# Designing a minibinder against a Thermoprotei DUF211 protein

The target is a DUF211 domain-containing protein from Thermoprotei, possibly a single domain of it. Its site is an exposed strand with a neighbouring strand and helix.

Target sequence: MESQDSSKIAIRKVILDALKPRDLDLRELSSRICSLDGVNEVEIEVREVDAKTETIKIIVKGEDICYDEVQEELSELGVAVRSLDGIVVFKRSES

Starting binder, 79 residues: MEEEEDLEIIKEYELKFNGIYYKFVLYYDKNEEDYVLKAYGENGLHIEFEVEEELAEEILENPEEVIKELLEEVLEIIS

In silico complex, binder last:
Amino acid sequence: MESQDSSKIAIRKVILDALKPRDLDLRELSSRICSLDGVNEVEIEVREVDAKTETIKIIVKGEDICYDEVQEELSELGVAVRSLDGIVVFKRSES
Amino acid sequence: MEEEEDLEIIKEYELKFNGIYYKFVLYYDKNEEDYVLKAYGENGLHIEFEVEEELAEEILENPEEVIKELLEEVLEIIS
Repeated sequence: MESQDSSKIAIRKVILDALKPRDLDLRELSSRICSLDGVNEVEIEVREVDAKTETIKIIVKGEDICYDEVQEELSELGVAVRSLDGIVVFKRSES
Repeated sequence: MEEEEDLEIIKEYELKFNGIYYKFVLYYDKNEEDYVLKAYGENGLHIEFEVEEELAEEILENPEEVIKELLEEVLEIIS
């Protein structure tokens, strides 16, 4: 019986460039993302403020972040991700 | 901790994947006594792979094949 291959990667950190609605509370946004399984820490920095939106940098840190869940939560809050600027992963070597 | 001076460059590689150019740099982290592979895409994407010694050895032995596989795995997850 072949054991499960350990080729799975674990996401430790993502750095996103995004646009949020101006009226979306940063406390609500950060709390919602930080509540996701596998997320330990969220940092959000407002970069630019426009009439309807704010450009933000989102740093999500954790042990095993589910990228799809982060994207879904952001979409539900009306946050539009413009780019993934950085990602840190851990790859377990197979012996 | 921000100590890039503790990262020793082991080797550099270049790879073009799906029309995008990536530069890879394999580092040894003296503080953690472990390896880091950093990738920089011309599209602005920065990827950092925290790798164990055995995987770092595989990279050194078959760089193009192993690095391509690592890149593909990340790109698939974020696609």

Every structure and binding effect described here is a computational prediction, not a measurement.

The binder's fourth strand pairs with target D85 to K91 through backbone hydrogen bonds, while its second helix lies against target I9, Y67, L84, I87, V89 and K91. Each design is built from and compared with the reference, the best design so far, initially the starting binder. Replacements are always in the binder, and target residues are labelled as such.

## Design 1: I47→V + E73→G + I78→L

Problem: I47 touches target I87, E73 forms a salt bridge with target K91, and I78 meets target Y67 and L84. What do these replacements do?

Solution: The design scores far below the reference. V47 and L78 keep their partners, but G73 loses the salt bridge. That loss and glycine's poor helix stability are plausible causes, though neither is isolated.

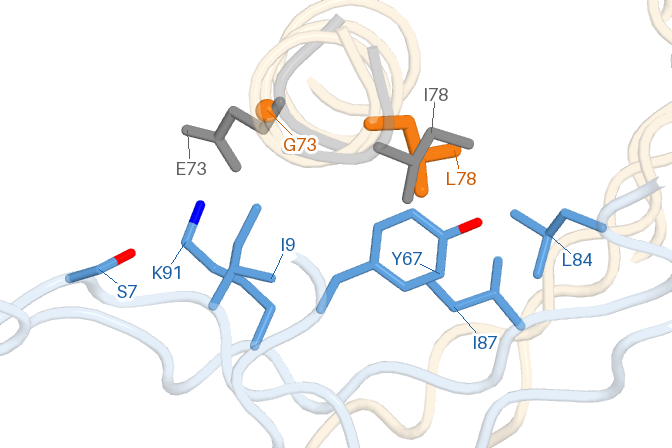
I78→L and E73→G near target Y67, L84 and K91, with old side chains gray, new ones orange and target residues blue. These views use one predicted model apiece and draw its polar contacts as dashes; the discussion ignores those that don't recur across predictions.

## Design 2: E50→D

Problem: E50 rests on target V88 and F90 and makes backbone bonds with target V89 and K91. Does side-chain length matter?

Solution: It scores level with the reference, which stays. D50 gives up target V88 but keeps the backbone bonds. A new salt bridge from binder E52 to target R92 may compensate.

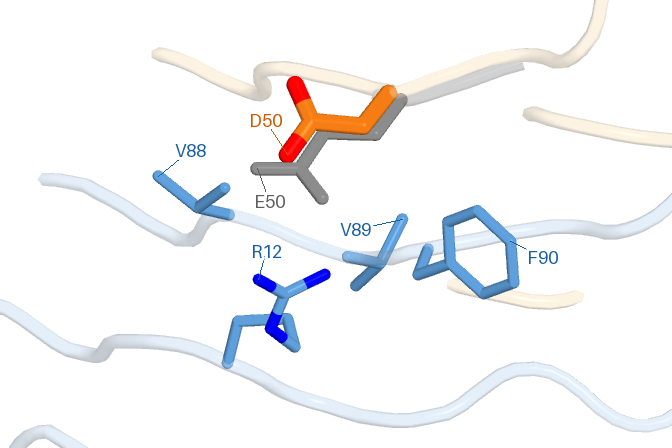
E50→D beside target V88, V89 and F90.

## Design 3: G44→Y + H46→N + I77→Y

Problem: G44 grazes target D85, H46 pairs with the backbone of target D85 and I87, and I77 touches target I9. How does this trio fare?

Solution: It scores below the reference. Strand pairing survives, and Y77 trades target I9 for I11 and Y67, hydrogen bonding to the latter's backbone. New contacts alone do not ensure improvement.

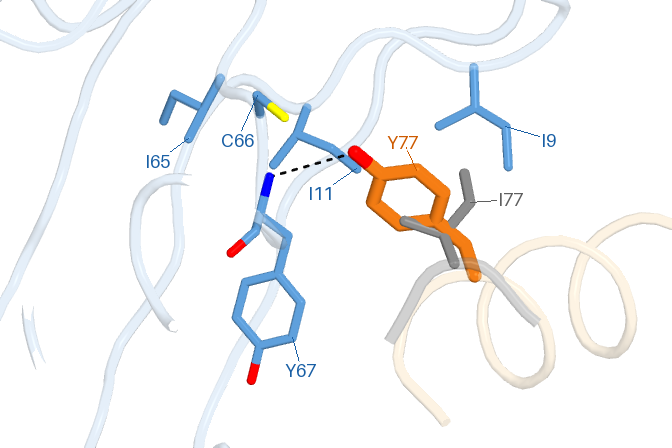
I77→Y with target I9, I11 and Y67.

## Design 4: E52→P

Problem: Loop residue E52 touches target F90 and hydrogen bonds to target S93. What does proline do here?

Solution: The result scores below the reference. P52 only brushes target K91. Losing the polar side chain and stiffening the loop may both contribute.

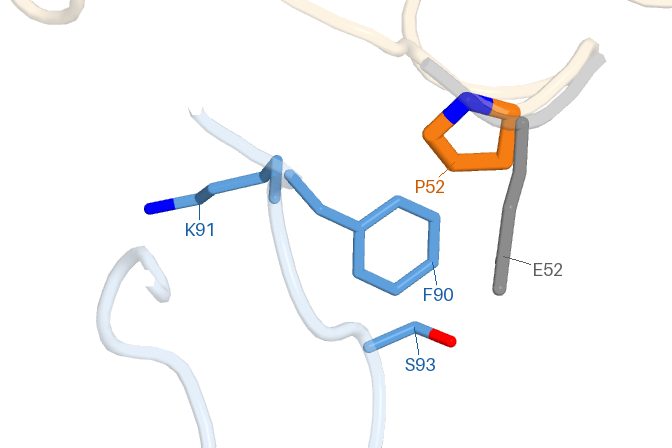
E52→P near target F90, K91 and S93.

## Design 5: V51→Y

Problem: V51, just past the paired strand, hardly reaches target K91. What happens with an aromatic ring?

Solution: This design scores above the reference and replaces it. Y51 only skims target F90 and K91, but binder L45, E52 and I77 gain contacts with target G86, R92 and I11, respectively. The ring may help indirectly, by settling the binder against the site.

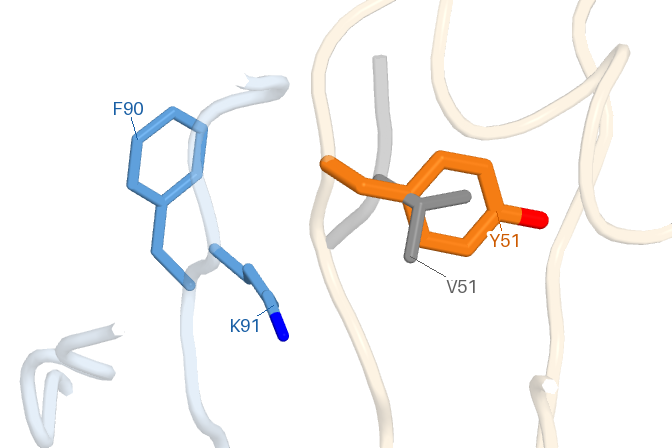
V51→Y beside target F90 and K91.

## Design 6: F49→L

Problem: F49 lies against target V89. How does an aliphatic side chain compare?

Solution: Leucine scores far below the reference. It still touches target V89, but binder V74 loses target I9. The ring probably supports packing between the binder's strand and helix.

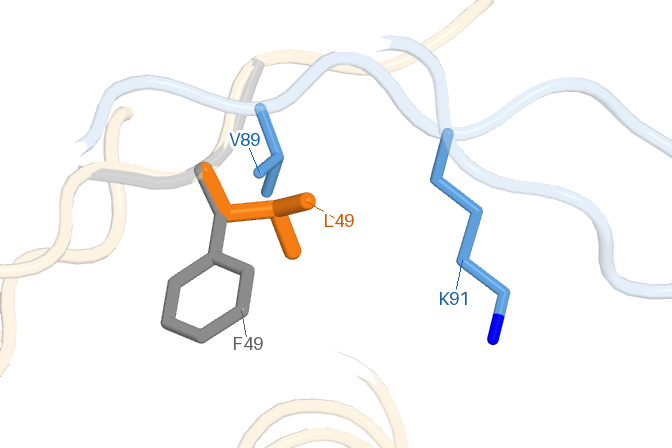
F49→L with target V89 and K91.

## Design 7: F49→V

Problem: What if strand-favouring valine takes over F49's contact with target V89?

Solution: Valine also scores far below the reference. The contact remains and binder residues 51, 52 and 55 gain others, yet V74 again loses target I9. Ring size or shape seems more important than strand preference.

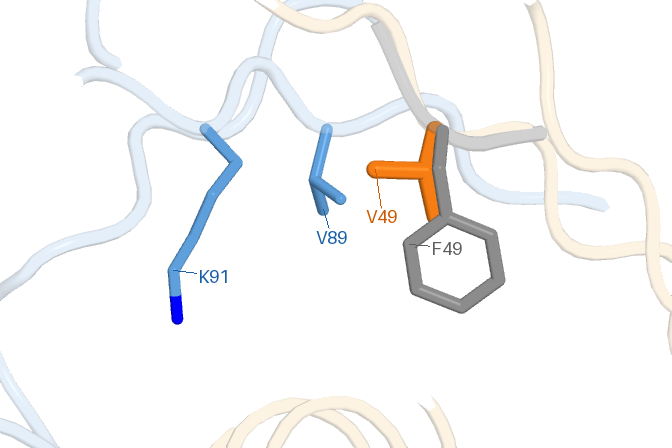
F49→V with target V89 and K91.

## Design 8: L45→M + H46→I + L55→E

Problem: L45 touches target L84 and G86, H46 pairs with the target strand, and L55 meets target K91 and S93. What follows from changing all three?

Solution: The combination scores far below the reference. M45 loses target G86, pairing persists, and E55 adds a hydrogen bond to target S93. A charge may suit position 55 poorly, but the contacts single out no cause.

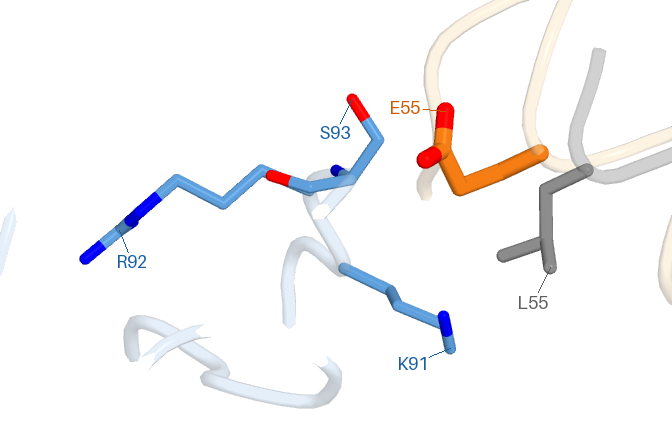
L55→E near target K91, R92 and S93.

## Design 9: E52→Y

Problem: E52 now touches target F90 and R92 and hydrogen bonds to the backbone of target S93. How does tyrosine compare?

Solution: It scores below the reference. Y52 lies against target F90, K91 and S93 without that bond, while binder E73 and V74 lose target I9. As with proline, the flexible acid may be missed.

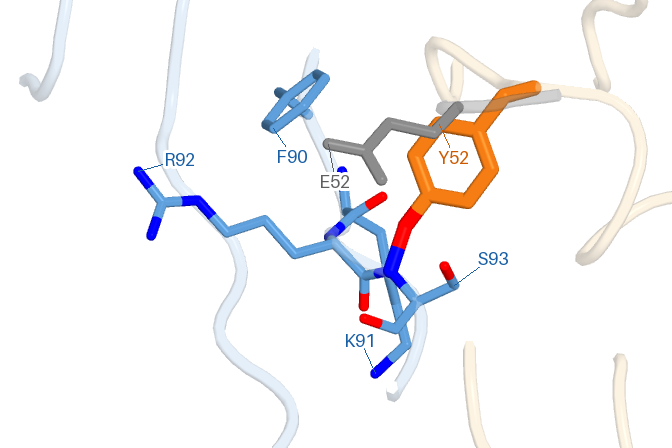
E52→Y among target F90, K91, R92 and S93.

## Design 10: G44→A

Problem: G44 makes only glancing contact with target D85. Does one methyl group matter?

Solution: Alanine scores far below the reference. Its own contact is unchanged, and distant binder E52 loses target F90, which explains little. The backbone here may need a conformation that favours glycine.

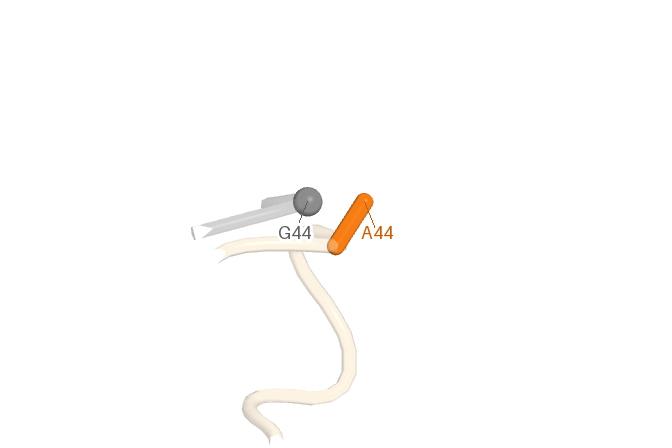
G44→A, with no target residue close enough to draw.

## Design 11: F49→Y + E50→Q + Y51→F

Problem: F49 touches target V89, E50 covers target V88 and F90, and Y51 skims target F90 and K91. What do three conservative replacements do?

Solution: Together they score above the reference, and all carry forward. Y49 and Q50 keep their partners, while F51 rests on target K91, although binder L45 and E52 lose some contacts. A ring against lysine's hydrocarbon stem may help, but the credit belongs to the set.

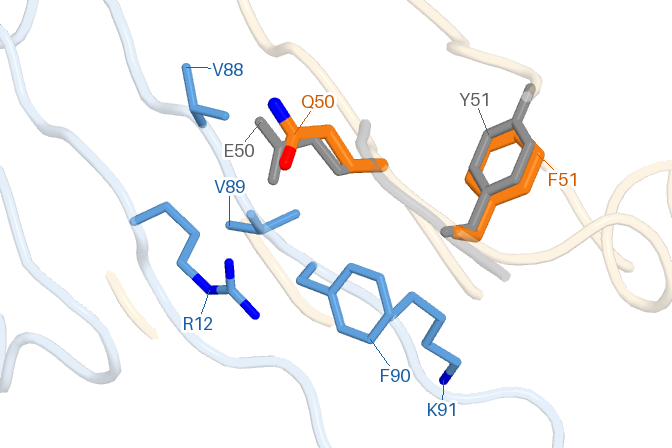
E50→Q and Y51→F beside target V88, F90 and K91.

## Design 12: E2→F + H46→I + F51→W

Problem: E2 has no stable target contact, H46 pairs with the target strand, and F51 rests on target K91. What do these hydrophobic replacements bring?

Solution: The design scores below the reference. F2 grazes target V88 and pairing holds, but W51 only brushes target F90 and K91, and binder L55 loses that lysine. Tryptophan may be too bulky, though it is not tested alone.

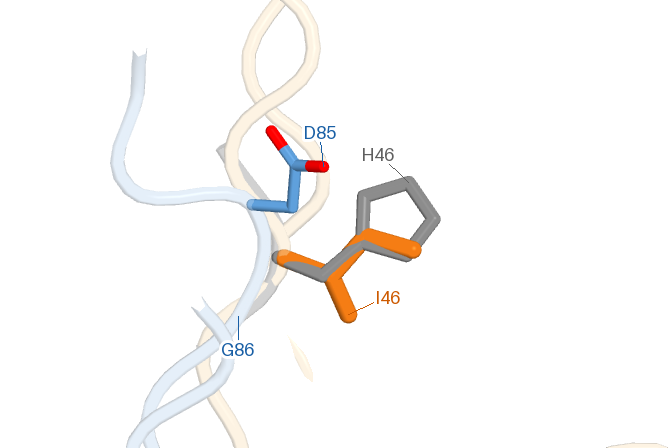
H46→I beside target D85 and G86.

## Design 13: I9→F + Y49→F + L55→E

Problem: Binder I9 makes no lasting target contact, Y49 touches target V89, and L55 touches target K91. How does this set fare?

Solution: It scores below the reference. All three positions keep their contact patterns, leaving the drop unexplained.

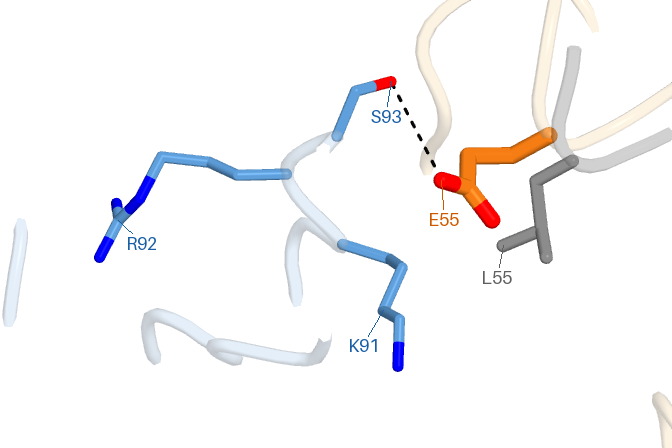
L55→E beside target K91, R92 and S93.

## Design 14: E52→R + E73→Q + I77→M

Problem: E52 now only skims target F90, K91 and S93, E73 bridges to target K91, and I77 touches target I9. What happens without the two acids?

Solution: This version scores below the reference. Q73 gains target D5 and I9 and M77 gains target I11, but the salt bridge becomes a hydrogen bond. Weaker charge complementarity is a possible reason.

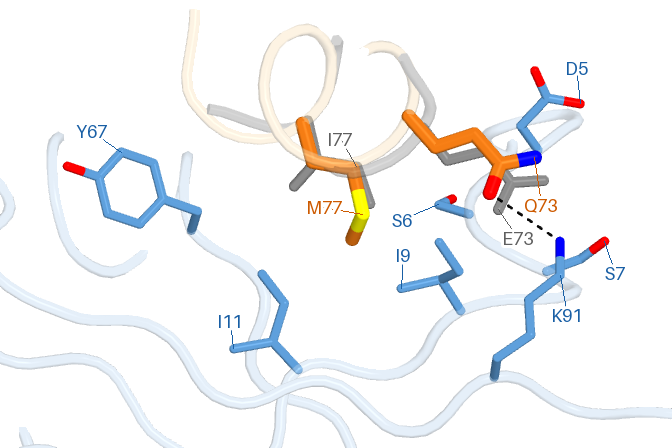
I77→M and E73→Q near target D5, I9, I11 and K91.

## Design 15: L45→I + E52→M + E73→R

Problem: L45 touches target L84, E52 grazes the target strand's end, and E73 pairs with target K91. What is the combined effect?

Solution: The design scores far below the reference. Its placement on the target is too uncertain to read contacts. Repulsion between R73 and target K91 could contribute.

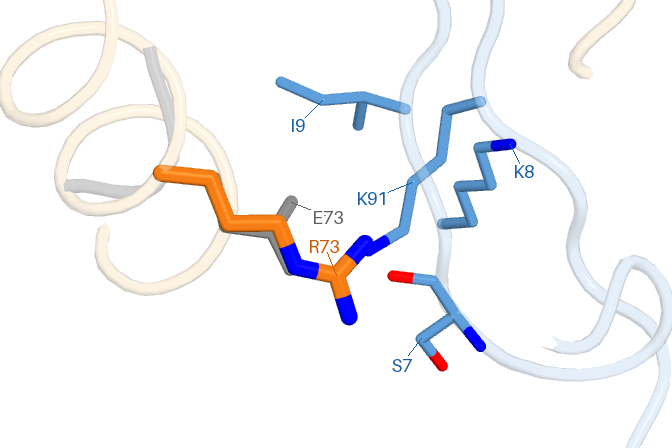
E73→R near target I9 and K91, with the variant laid onto the earlier design's pose.

## Design 16: E48→L + E52→D + L55→A

Problem: E48 touches target V88 and makes backbone bonds with target I87 and V89, E52 lightly meets target F90, K91 and S93, and L55 touches target K91. How do the replacements compare?

Solution: They score far below the reference. L48 keeps its contacts, D52 bonds to the backbone of target K91 and S93, and A55 adds target S93. These contacts do not account for the loss.

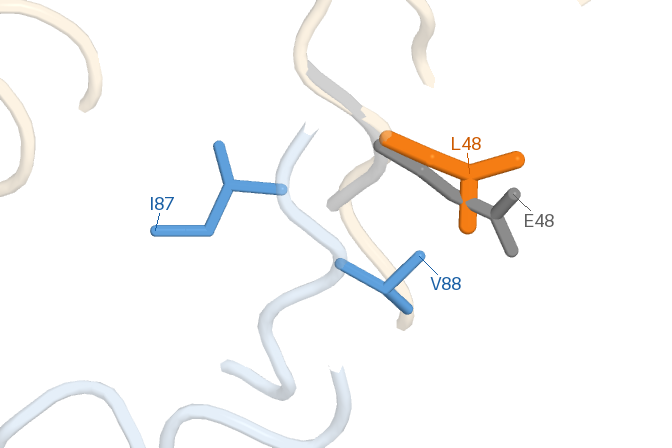
E48→L beside target I87 and V88.

## Design 17: Q50→L + F51→V + E54→Q

Problem: Q50 covers target V88 and F90, F51 rests on target K91, and E54 grazes target S93. What does this combination do?

Solution: It scores far below the reference. L50 and Q54 keep their contacts, whereas V51 holds none steadily. Losing the ring probably contributes, consistent with design 5.

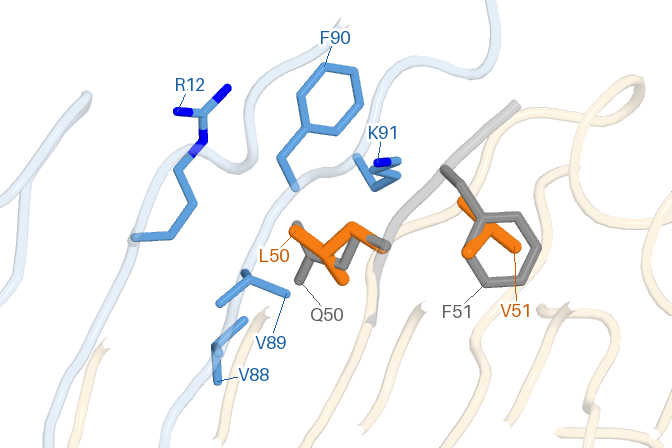
Q50→L and F51→V near target V88, F90 and K91.

## Design 18: E76→P

Problem: E76, in the second helix, has no steady target contact. Does its identity matter?

Solution: Proline scores below the reference. It makes no steady contact either, but probably distorts the helix carrying binder E73, V74, I77 and I78.

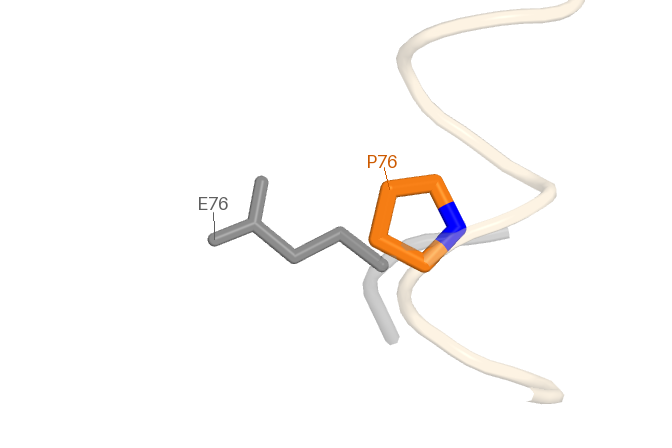
E76→P, with no target residue close enough to draw.

## Design 19: E54→G + L55→I + V74→L

Problem: E54 grazes target S93, L55 touches target K91, and V74 meets target I87 and V89. What is the net effect?

Solution: The design scores about even with the reference, which stays. G54 loses its contact and L74 loses target V89, while I55 adds target R92 and S93 and binder E52 engages more closely. Gains and losses may cancel.

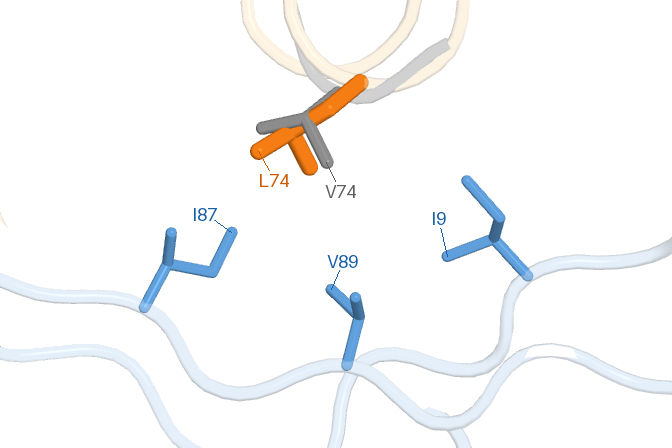
V74→L near target I9, I87 and V89.

## The overall best

Design 11 is the best, scoring far above the starting binder with a confidently predicted interface. Its net replacements are F49→Y + E50→Q + V51→F.

Final sequence: MEEEEDLEIIKEYELKFNGIYYKFVLYYDKNEEDYVLKAYGENGLHIEYQFEEELAEEILENPEEVIKELLEEVLEIIS

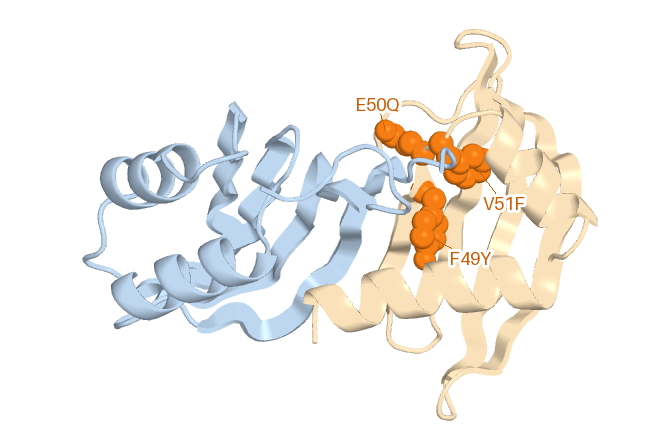
The final complex, with the target pale blue, the binder pale orange and side chains that differ from the start as orange spheres.

## What this target wants

The predictions favour a binder strand whose positions 46, 48 and 50 make backbone bonds with target D85, I87, V89 and K91. Hydrophobic binder residues L45, I47, V74, I77 and I78 cover target I9, Y67, L84, I87 and V89. Position 49 favours an aromatic ring against target V89, and position 51 favours phenylalanine or tyrosine. Position 50 accepts glutamate, aspartate or glutamine.

Around target K91, the best model combines binder F51, L55 and L70 with a salt bridge from E73. The support for an acid at 73 and a sizeable hydrophobic residue at 55 comes only from combined replacements.

The predictions also favour keeping binder G44 and E52. They argue against leucine or valine at 49, proline at 52 or within the second helix, and treating extra contacts as evidence of a better design.